# Designing an antibody Fv against sulfurtransferase complex subunit TusB

The target, TusB: MINSDLRVQETESRNAEDSKRHIFLLTKPPGSERTKLCLRLVERTEDAVLYLAGDGVFNLLGDSLDVLAATMQSPVRIYACREDMQARGVKSAGKATVLDDFYDRMVADMMDERNKAYSF

The starting Fv, numbered sequentially along its heavy (H:) and light (L:) chains: VH: QVQLVQSGAEVKKPGASVKVSCKASGYNIIDYPVNWMRQAPGQGLEWMGWIIPRAGKTTYADKFQGRVTFTLDTSISTAYMELSRLRSDDTAVYYCARFGEGLIYLPYLVIWGQGTLVTVSS VL: DVVMTQSPLSLPVTLGQPASISCRSSQSLLLSEGDTYLHWYLQKPGQSPQLLIYEVSNRASGVPDRFSGSGSGTDFTLKISRVEAEDVGVYYCMQGRKYPLTFGQGTKLEIK

Predicted structure:
């Protein structure tokens, strides 16, 4: 599970109060082992933010995020990169907040010392 | 404009069933959960559960488990709530409701149907 | 289930005066430094509930700035700085942190 492509990155240096906000960056399509791991971790996380970029925007198609929603006991915020969606012909409706400033917001969240960040 | 329009008032006898419809317009109903609530006369609001169309999943609050069924007909953009074995204390206004844009996983209800009064009396 | 308790249940107010409604949850609605899933609804006479405040303090679209929300953890407050006639109705707090979604009993605001 922990080989180089599945590496979970923790933001360096948290303040003395442990952060509970978890930032998940997902760049892999549905069916990828990295996607399965990512969504399983999100499911078990109470304060999660999921960023969909690159091929990760394909997760807006089909039912994978809907299945996640049905199993969770806590909410998760989902953001998607408009540019990456347009490049792939993905037209989302209602599963995620589609951002024009996606990378700026994602980087700000991932670099916030109060957060833990994970890349897939 | 996004809206939910419900079927009209119903009068039922104890032991019967009722099926309330909720027609969505201005969006694709398959893309959002449909939540159901009820409100007995002079009382507060009570969540009955939801249906998540793409997942094919329903969740019913424990109080209604075994008596309520949520279904969907996407061809006419309509959700249904059927409550069986009606009792007089099921007299209430029933609401369907939806979460806001981009908030499928942040459960606060933004779009509400107008409500359907169901009266159960002998 | 998360139990939501409002007080007062009846709130007569003079026009132009402030009003305050308290809501308490049986479990913390705060997730670390993140979101707090406490929302307020207003149900005007004969109408469906409408979202007033989401996530403790954020006003929904079209809600006047005389409405404000505050609180954290288990204790929350809705304030109206100057009550107007259109504010009459029943106010509900609601938690969205865990299913089932649960509402307070309601606070009926009336002009005396």
């Amino acid at each position: 599970m922990i080989n180089s492509d599945l590496r979970v990155q923790e933001t360096e240096s948290r303040n003395a109060e442990d952060s509970k906000r978890h930032i998940f960056l997902l760049t892999k399509p549905p069916g990828s082992e990295r996607t399965k791991l990512c969504l399983r971790l999100v499911e078990r996380t109470e304060d999660a933010v999921l960023y969909l970029a690159g091929d990760g925007v394909f997760n807006l198609l089909g039912d994978s995020l809907d299945v996640l929603a049905a199993t969770m006991q806590s909410p998760v915020r989902i953001y998607a990169c408009r540019e990456d969606m347009q490049a792939r012909g993905v037209k989302s409706a209602g599963k995620a907040t589609v951002l024009d400033d996606f990378y700026d917001r994602m980087v700000a969240d991932m670099m916030d010392e109060r957060n833990k960040a994970y890349s897939f | 404009q996004v809206q939910l329009v419900q079927s009209g008032a119903e009068v039922k006898k104890p032991g019967a069933s009722v099926k309330v419809s909720c027609k969505a317009s201005g969006y694709n109903i398959i893309d959002y959960p449909v939540n159901w609530m009820r409100q007995a006369p002079g009382q507060g609001l009570e969540w009955m559960g939801w249906i998540i169309p793409r997942a094919g999943k329903t969740t019913y609050a424990d109080k209604f488990q075994g008596r309520v069924t949520f279904t969907l007909d996407t061809s006419i953009s309509t959700a249904y709530m059927e409550l069986s074995r009606l009792r007089s204390d099921d007299t209430a206004v029933y609401y369907c409701a939806r979460f806001g844009e981009g908030l499928i996983y942040l459960p606060y209800l933004v779009i509400w149907g107008q409500g359907t009064l169901v009266t159960v009396s002998s | 289930d998360v139990v939501m308790t409002q007080s007062p249940l009846s709130l007569p107010v003079t026009l132009g005066q402030p009003a305050s409604i308290s809501c308490r949850s049986s479990q913390s609605l705060l997730l670390s430094e993140g979101d707090t899933y406490l929302h307020w609804y207003l149900q005007k006479p004969g109408q469906s509930p409408q979202l007033l405040i989401y996530e403790v303090s954020n006003r929904a679209s079209g809600v006047p700035d005389r409405f404000s929300g505050s609180g954290s953890g288990t204790d929350f407050t809705l304030k109206i700085s100057r009550v107007e006639a259109e504010d009459v109705g029943v106010y509900y707090c609601m938690q969205g942190r865990k299913y089932p979604l649960t509402f307070g009993q309601g606070t009926k605001l009336e002009i005396k």

Every structure and binding outcome here is a computed prediction, presumably a reasonable guess but never measured.

## CDR-L1 and the surface around target Asp47

Round 1 changed L:leucine 31 to arginine, and the variant was predicted to perform better than the starting Fv. The leucine had rested against target Glu46 and Asp47 (residues without a prefix are the target's). The arginine formed a salt bridge with Asp47 and hydrogen bonds to the backbone of Ala48 and Pro75, so the larger side chain probably engaged this patch more fully. This became the working design.

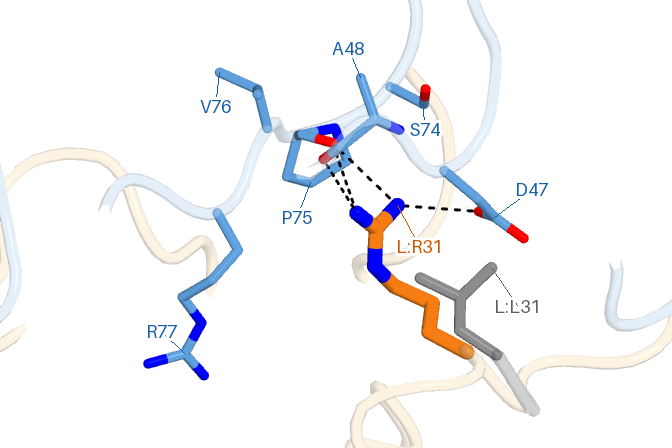
L:leucine 31 to arginine near Asp47, Ala48 and Pro75, with the old side chain gray, the new one orange and target residues blue. In every panel, a dashed line is a polar contact in that particular model; the text goes by what most predictions agree on, which may be fewer bonds.

Round 2 took L:serine 32 to tyrosine and L:glutamate 33 to leucine, and the working design remained the better predicted binder. The tyrosine lay against Arg21, Arg114 and Asn115 but lacked the serine's backbone hydrogen bond to Arg21. The leucine met Asp109, where the glutamate had grazed Arg21 and Arg77. Greasier side chains may have suited this charged surface poorly.

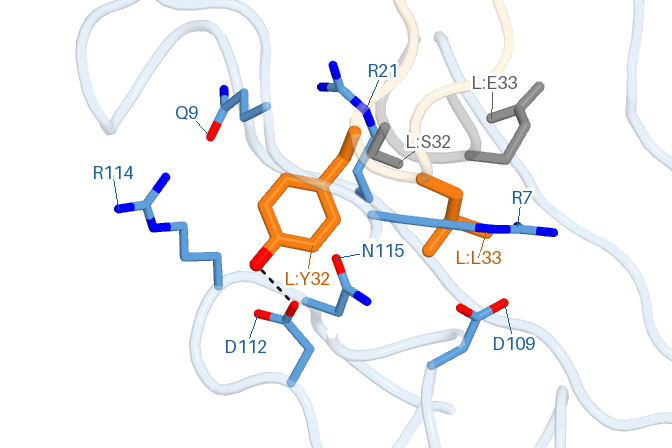
L:serine 32 to tyrosine and L:glutamate 33 to leucine, with target Arg21, Asp109, Arg114 and Asn115.

## CDR-H2 and the light-chain loops

In round 3, following H:tryptophan 50 to leucine and H:threonine 59 to methionine, TusB was expected to be bound less well. The tryptophan's light touch on Ala69 disappeared, and the methionine, like the threonine, only skimmed the region around Ala70. Elsewhere, L:Tyr99 lost its packing against Gln73. Neither new side chain found a firm hold.

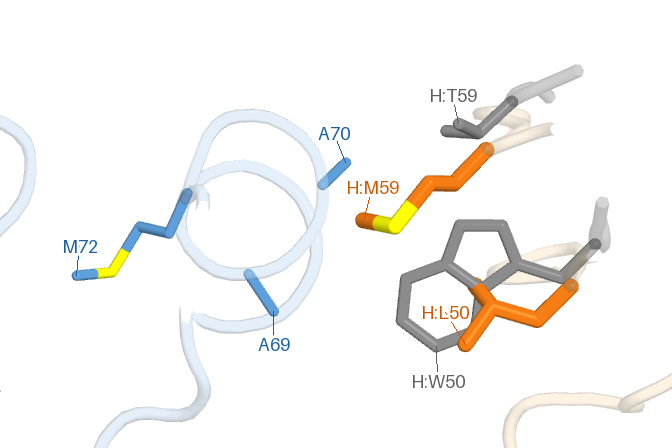
H:tryptophan 50 to leucine and H:threonine 59 to methionine, with target Ala69, Ala70 and Met72.

Round 4, H:arginine 54 to histidine with L:lysine 98 to isoleucine, came back as a possible loss of predicted affinity. The histidine kept the arginine's contact with Asp66, reached Asp63 and hydrogen-bonded to Lys95. The isoleucine gave up the lysine's salt bridge to Glu46, a plausible cost, although the pairing left the blame uncertain.

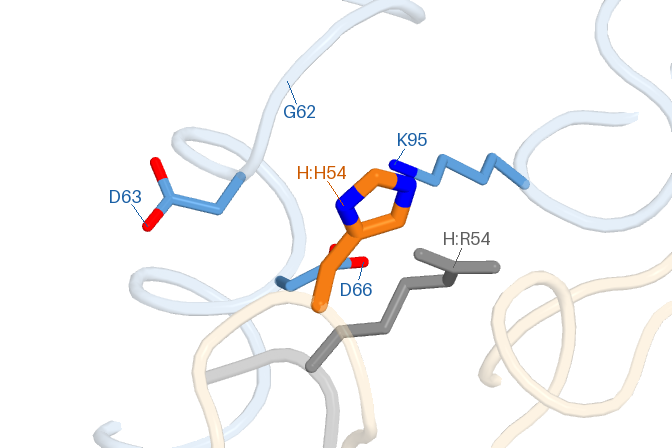
H:arginine 54 to histidine, with target Asp63, Asp66 and Lys95.

Round 5 changed L:serine 32 to alanine and L:tyrosine 99 to glutamine, rendering the Fv a far weaker predicted binder. The alanine still touched Arg21, but without the backbone hydrogen bond. The glutamine preserved the main-chain bond to Gln73 while losing the ring's packing along Gln73, Ser74 and Pro75. Either loss could have mattered.

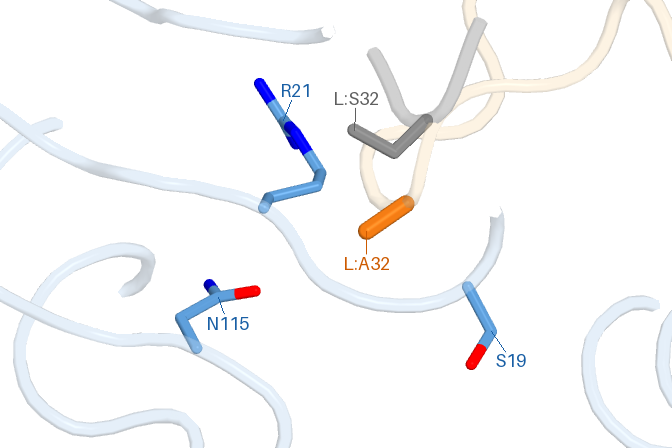
L:serine 32 to alanine, with target Ser19, Arg21 and Asn115.

## The heavy-chain loops around target Asp66 and Gly94

Round 6 tried H:isoleucine 104 to arginine, which was predicted to perform worse than the working design. The main-chain bond to Gly94 survived, packing moved from Gly94 to Lys95, and a hydrogen bond to the Ala93 backbone appeared. Placing a positive charge beside Lys95 may have outweighed that new bond.

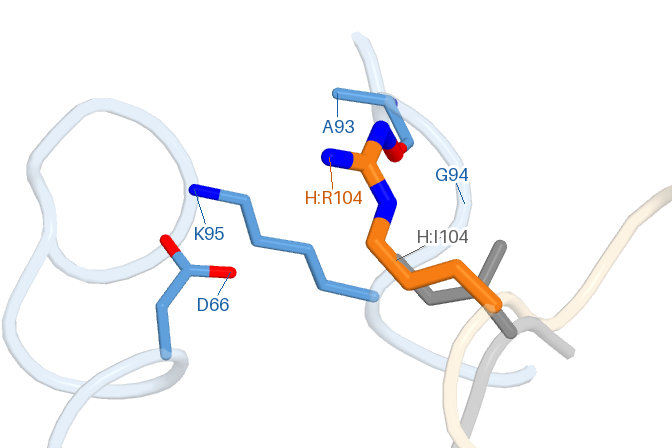
H:isoleucine 104 to arginine, with target Ala93, Gly94 and Lys95.

With round 7, H:isoleucine 52 to phenylalanine and H:leucine 103 to asparagine, the working design was outperformed in the prediction. The phenylalanine extended the packing on helical Ala69 and Ala70 to Asp66. The asparagine traded the leucine's contacts with Ala96 and Thr97 for a hydrogen bond to the Ile78 backbone. Nearby, H:Arg54 gained a salt bridge to Asp66. Broader coverage of the helix and a polar partner for the strand could both have helped, and both mutations were carried forward.

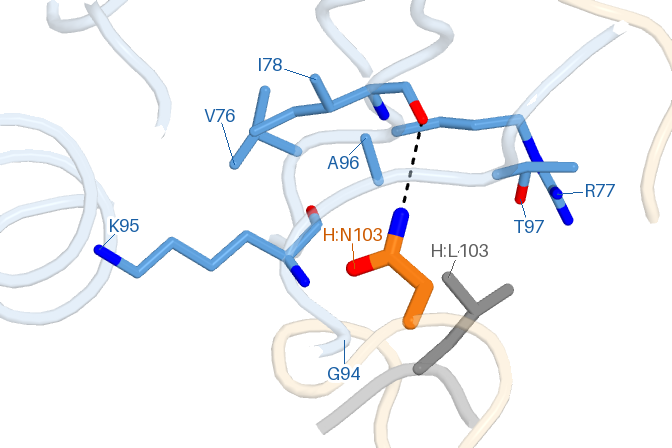
H:leucine 103 to asparagine, with target Ile78, Ala96 and Thr97.

After round 8 changed H:valine 34 to threonine and H:asparagine 103 back to leucine, TusB was expected to be bound far less well. Neither residue at H:34 made a stable target contact. The leucine lost the bond to Ile78 and only brushed its surroundings. That supported a role for the asparagine, though the threonine might have disturbed the Fv internally.

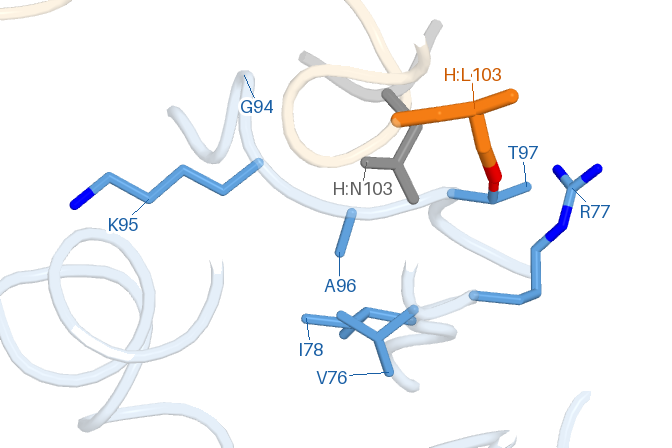
H:asparagine 103 to leucine, with target Arg77, Ile78, Ala96 and Thr97.

Round 9, H:arginine 54 to lysine with L:glycine 96 to alanine, pointed to a possible drop in computed affinity. The arginine had lain against Gly62 and Asp63 and paired with Asp66, whereas the lysine scarcely reached either aspartate. L:96 grazed Pro75 as before. Positive charge alone apparently did not replace arginine's reach and broad guanidinium group.

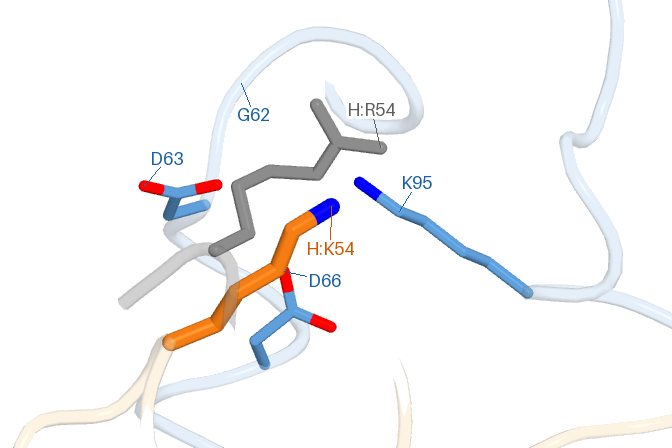
H:arginine 54 to lysine, with target Gly62, Asp63 and Asp66.

In round 10, H:tyrosine 105 to histidine and L:glycine 96 to isoleucine made the Fv a less potent binder in the model. The tyrosine had spanned Leu65, Asp66, Ala69, Ile78 and Lys95, hydrogen-bonding to Asp66. The histidine kept Ile78 and Lys95 and found new hydrogen bonds, but let go of the helix. The isoleucine remained peripheral to Pro75. The whole pose shifted, perhaps because of the smaller ring or the added bulk at L:96.

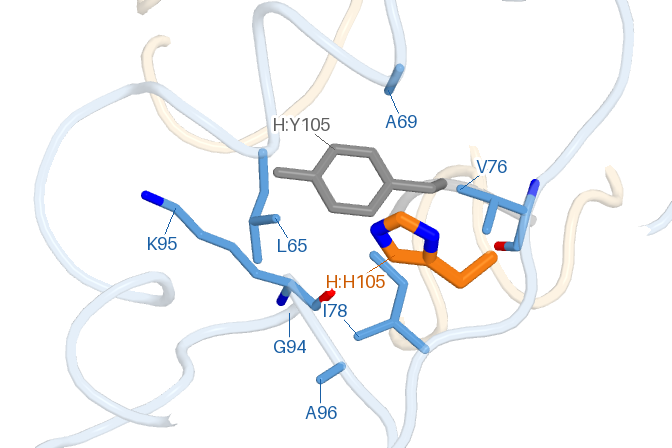
H:tyrosine 105 to histidine, with target Leu65, Ala69, Val76, Ile78 and Lys95.

Round 11 took H:isoleucine 104 to proline, and the variant was predicted to perform worse against TusB. Packing on Gly94 and Lys95 persisted, but the main-chain hydrogen bond to Gly94 vanished. Proline has no amide hydrogen and restricts the backbone, either of which could explain the loss.

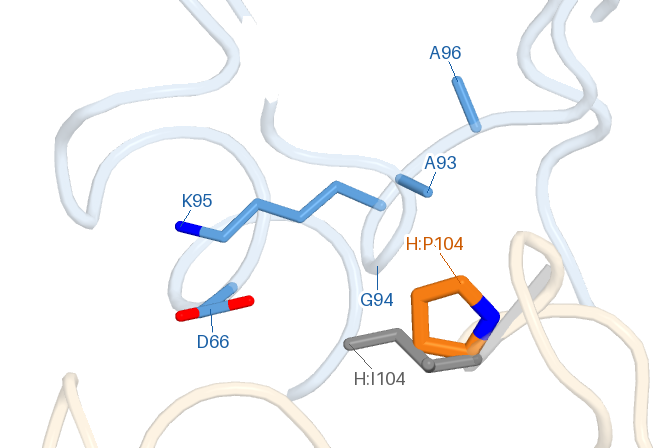
H:isoleucine 104 to proline, with target Gly94 and Lys95.

Round 12 combined H:phenylalanine 52 to aspartate with H:arginine 54 to lysine, leaving the working design much the better predicted binder. The variant could not be placed reliably, so there were no new contacts to read. A carboxylate replacing the ring beside Asp66, Ala69 and Ala70 would plausibly sacrifice packing and add repulsion, while the arginine that paired with Asp66 was also gone.

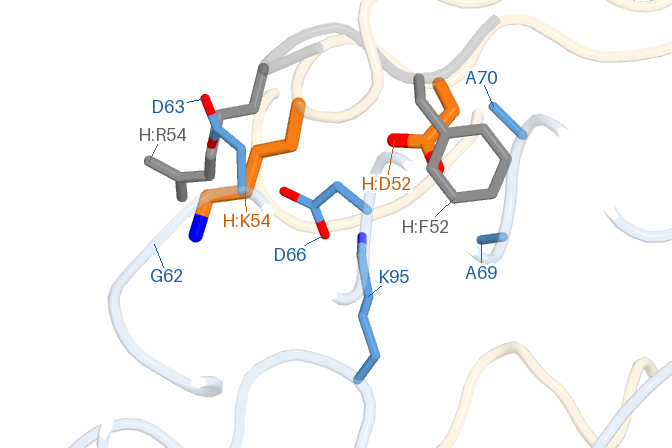
H:phenylalanine 52 to aspartate and H:arginine 54 to lysine, with target Asp63, Asp66, Ala69 and Ala70.

## The light-chain loops and CDR-H3

In round 13, following L:arginine 31 to phenylalanine and L:arginine 97 to lysine, TusB was expected to be bound about as well as before. The ring replaced the polar bonds of L:Arg31 with packing across Asp47, Ala48, Val49 and Arg77. The lysine kept a salt bridge to Asp47, lost the one to Glu46 and gained a backbone hydrogen bond to Ser74. Packing seemed able to compensate for charge pairing here, but the working design stayed unchanged.

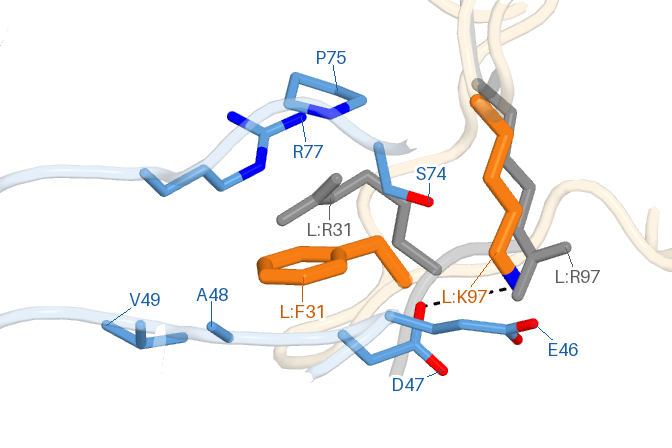
L:arginine 31 to phenylalanine and L:arginine 97 to lysine, with target Glu46, Asp47, Val49, Ser74 and Arg77.

Round 14, H:glycine 102 to glutamate with L:leucine 29 to phenylalanine, came back as a possible gain in predicted affinity, and both mutations were kept. Their own contacts did not explain it: H:102 still only grazed Gly94 and Ala96, and L:29 had no lasting contact before or after. Elsewhere, L:Asp35 gained a salt bridge to Arg21, while L:Arg31 lost its bonds to the target backbone and L:Arg97 its bridge to Asp47. The effect may have come through loop shape.

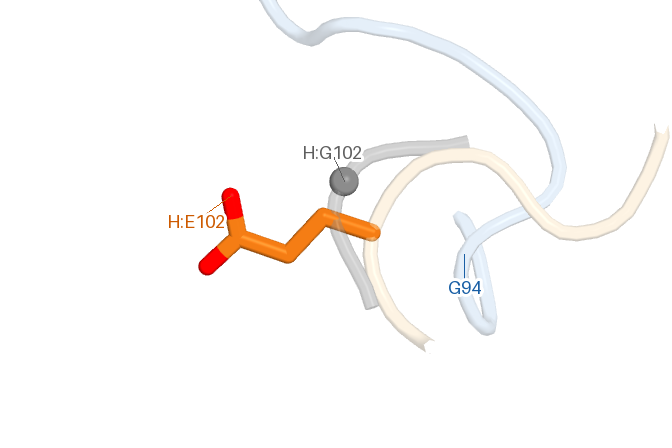
H:glycine 102 to glutamate, with target Gly94.

Round 15 changed H:isoleucine 104 to tyrosine, which rendered the Fv a far less potent predicted binder. The tyrosine retained the contacts with Gly94 and Lys95 and even added a hydrogen bond to Asp66, so the contacts did not account for the result. The ring may simply have been too bulky.

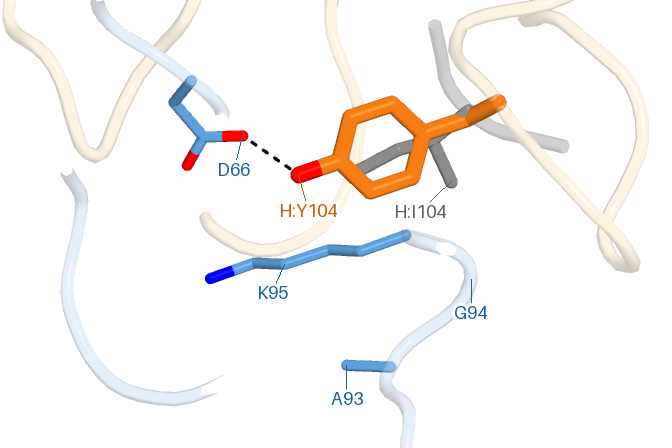
H:isoleucine 104 to tyrosine, with target Asp66, Gly94 and Lys95.

## The whole interface

The best design came from round 14 and was predicted to bind far better than the start, with a confidently modelled interface. Its new residues were H:Phe52, H:Glu102, H:Asn103, L:Phe29 and L:Arg31.

Its sequence: VH: QVQLVQSGAEVKKPGASVKVSCKASGYNIIDYPVNWMRQAPGQGLEWMGWIFPRAGKTTYADKFQGRVTFTLDTSISTAYMELSRLRSDDTAVYYCARFGEENIYLPYLVIWGQGTLVTVSS VL: DVVMTQSPLSLPVTLGQPASISCRSSQSFLRSEGDTYLHWYLQKPGQSPQLLIYEVSNRASGVPDRFSGSGSGTDFTLKISRVEAEDVGVYYCMQGRKYPLTFGQGTKLEIK

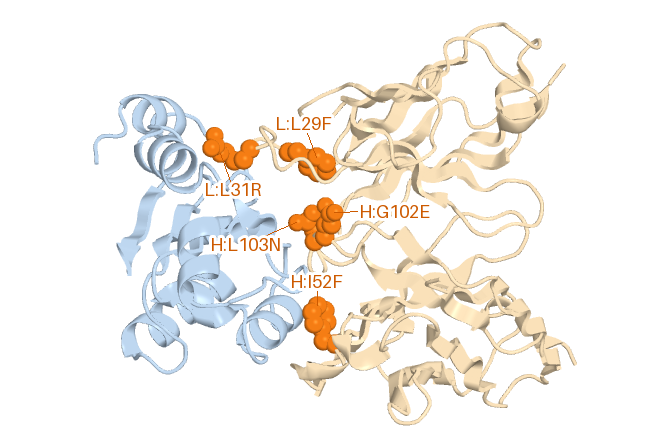
The final complex, with TusB pale blue, the Fv pale orange and side chains that differ from the start as orange spheres.

On the target helix around Asp66, the predictions favored an aromatic ring at H:52, arginine at H:54 and tyrosine at H:105. Beside it they favored a small polar residue at H:103, whose asparagine ended up bonded to Thr97, and isoleucine at H:104, with its main chain bonded to Gly94. H:Glu102 and L:Phe29 were favored as a pair, for unclear reasons.

On the light chain, they favored a large side chain at L:31 against Asp47, either arginine or, alongside L:Lys97, phenylalanine, and a tyrosine at L:99 along Gln73 to Pro75. Complementary charges completed the modelled interface: L:Glu33, L:Asp35 and L:Glu55 faced the target's arginines, and L:Lys98 paired with Glu46.

The clearest predicted things to avoid were arginine, proline and tyrosine at H:104, each tested alone. Paired mutations also argued, less directly, against an acid at H:52, shorter side chains at H:54 or H:105, replacing L:Ser32 or L:Tyr99, and exchanging the charges at L:33 or L:98 for aliphatic groups.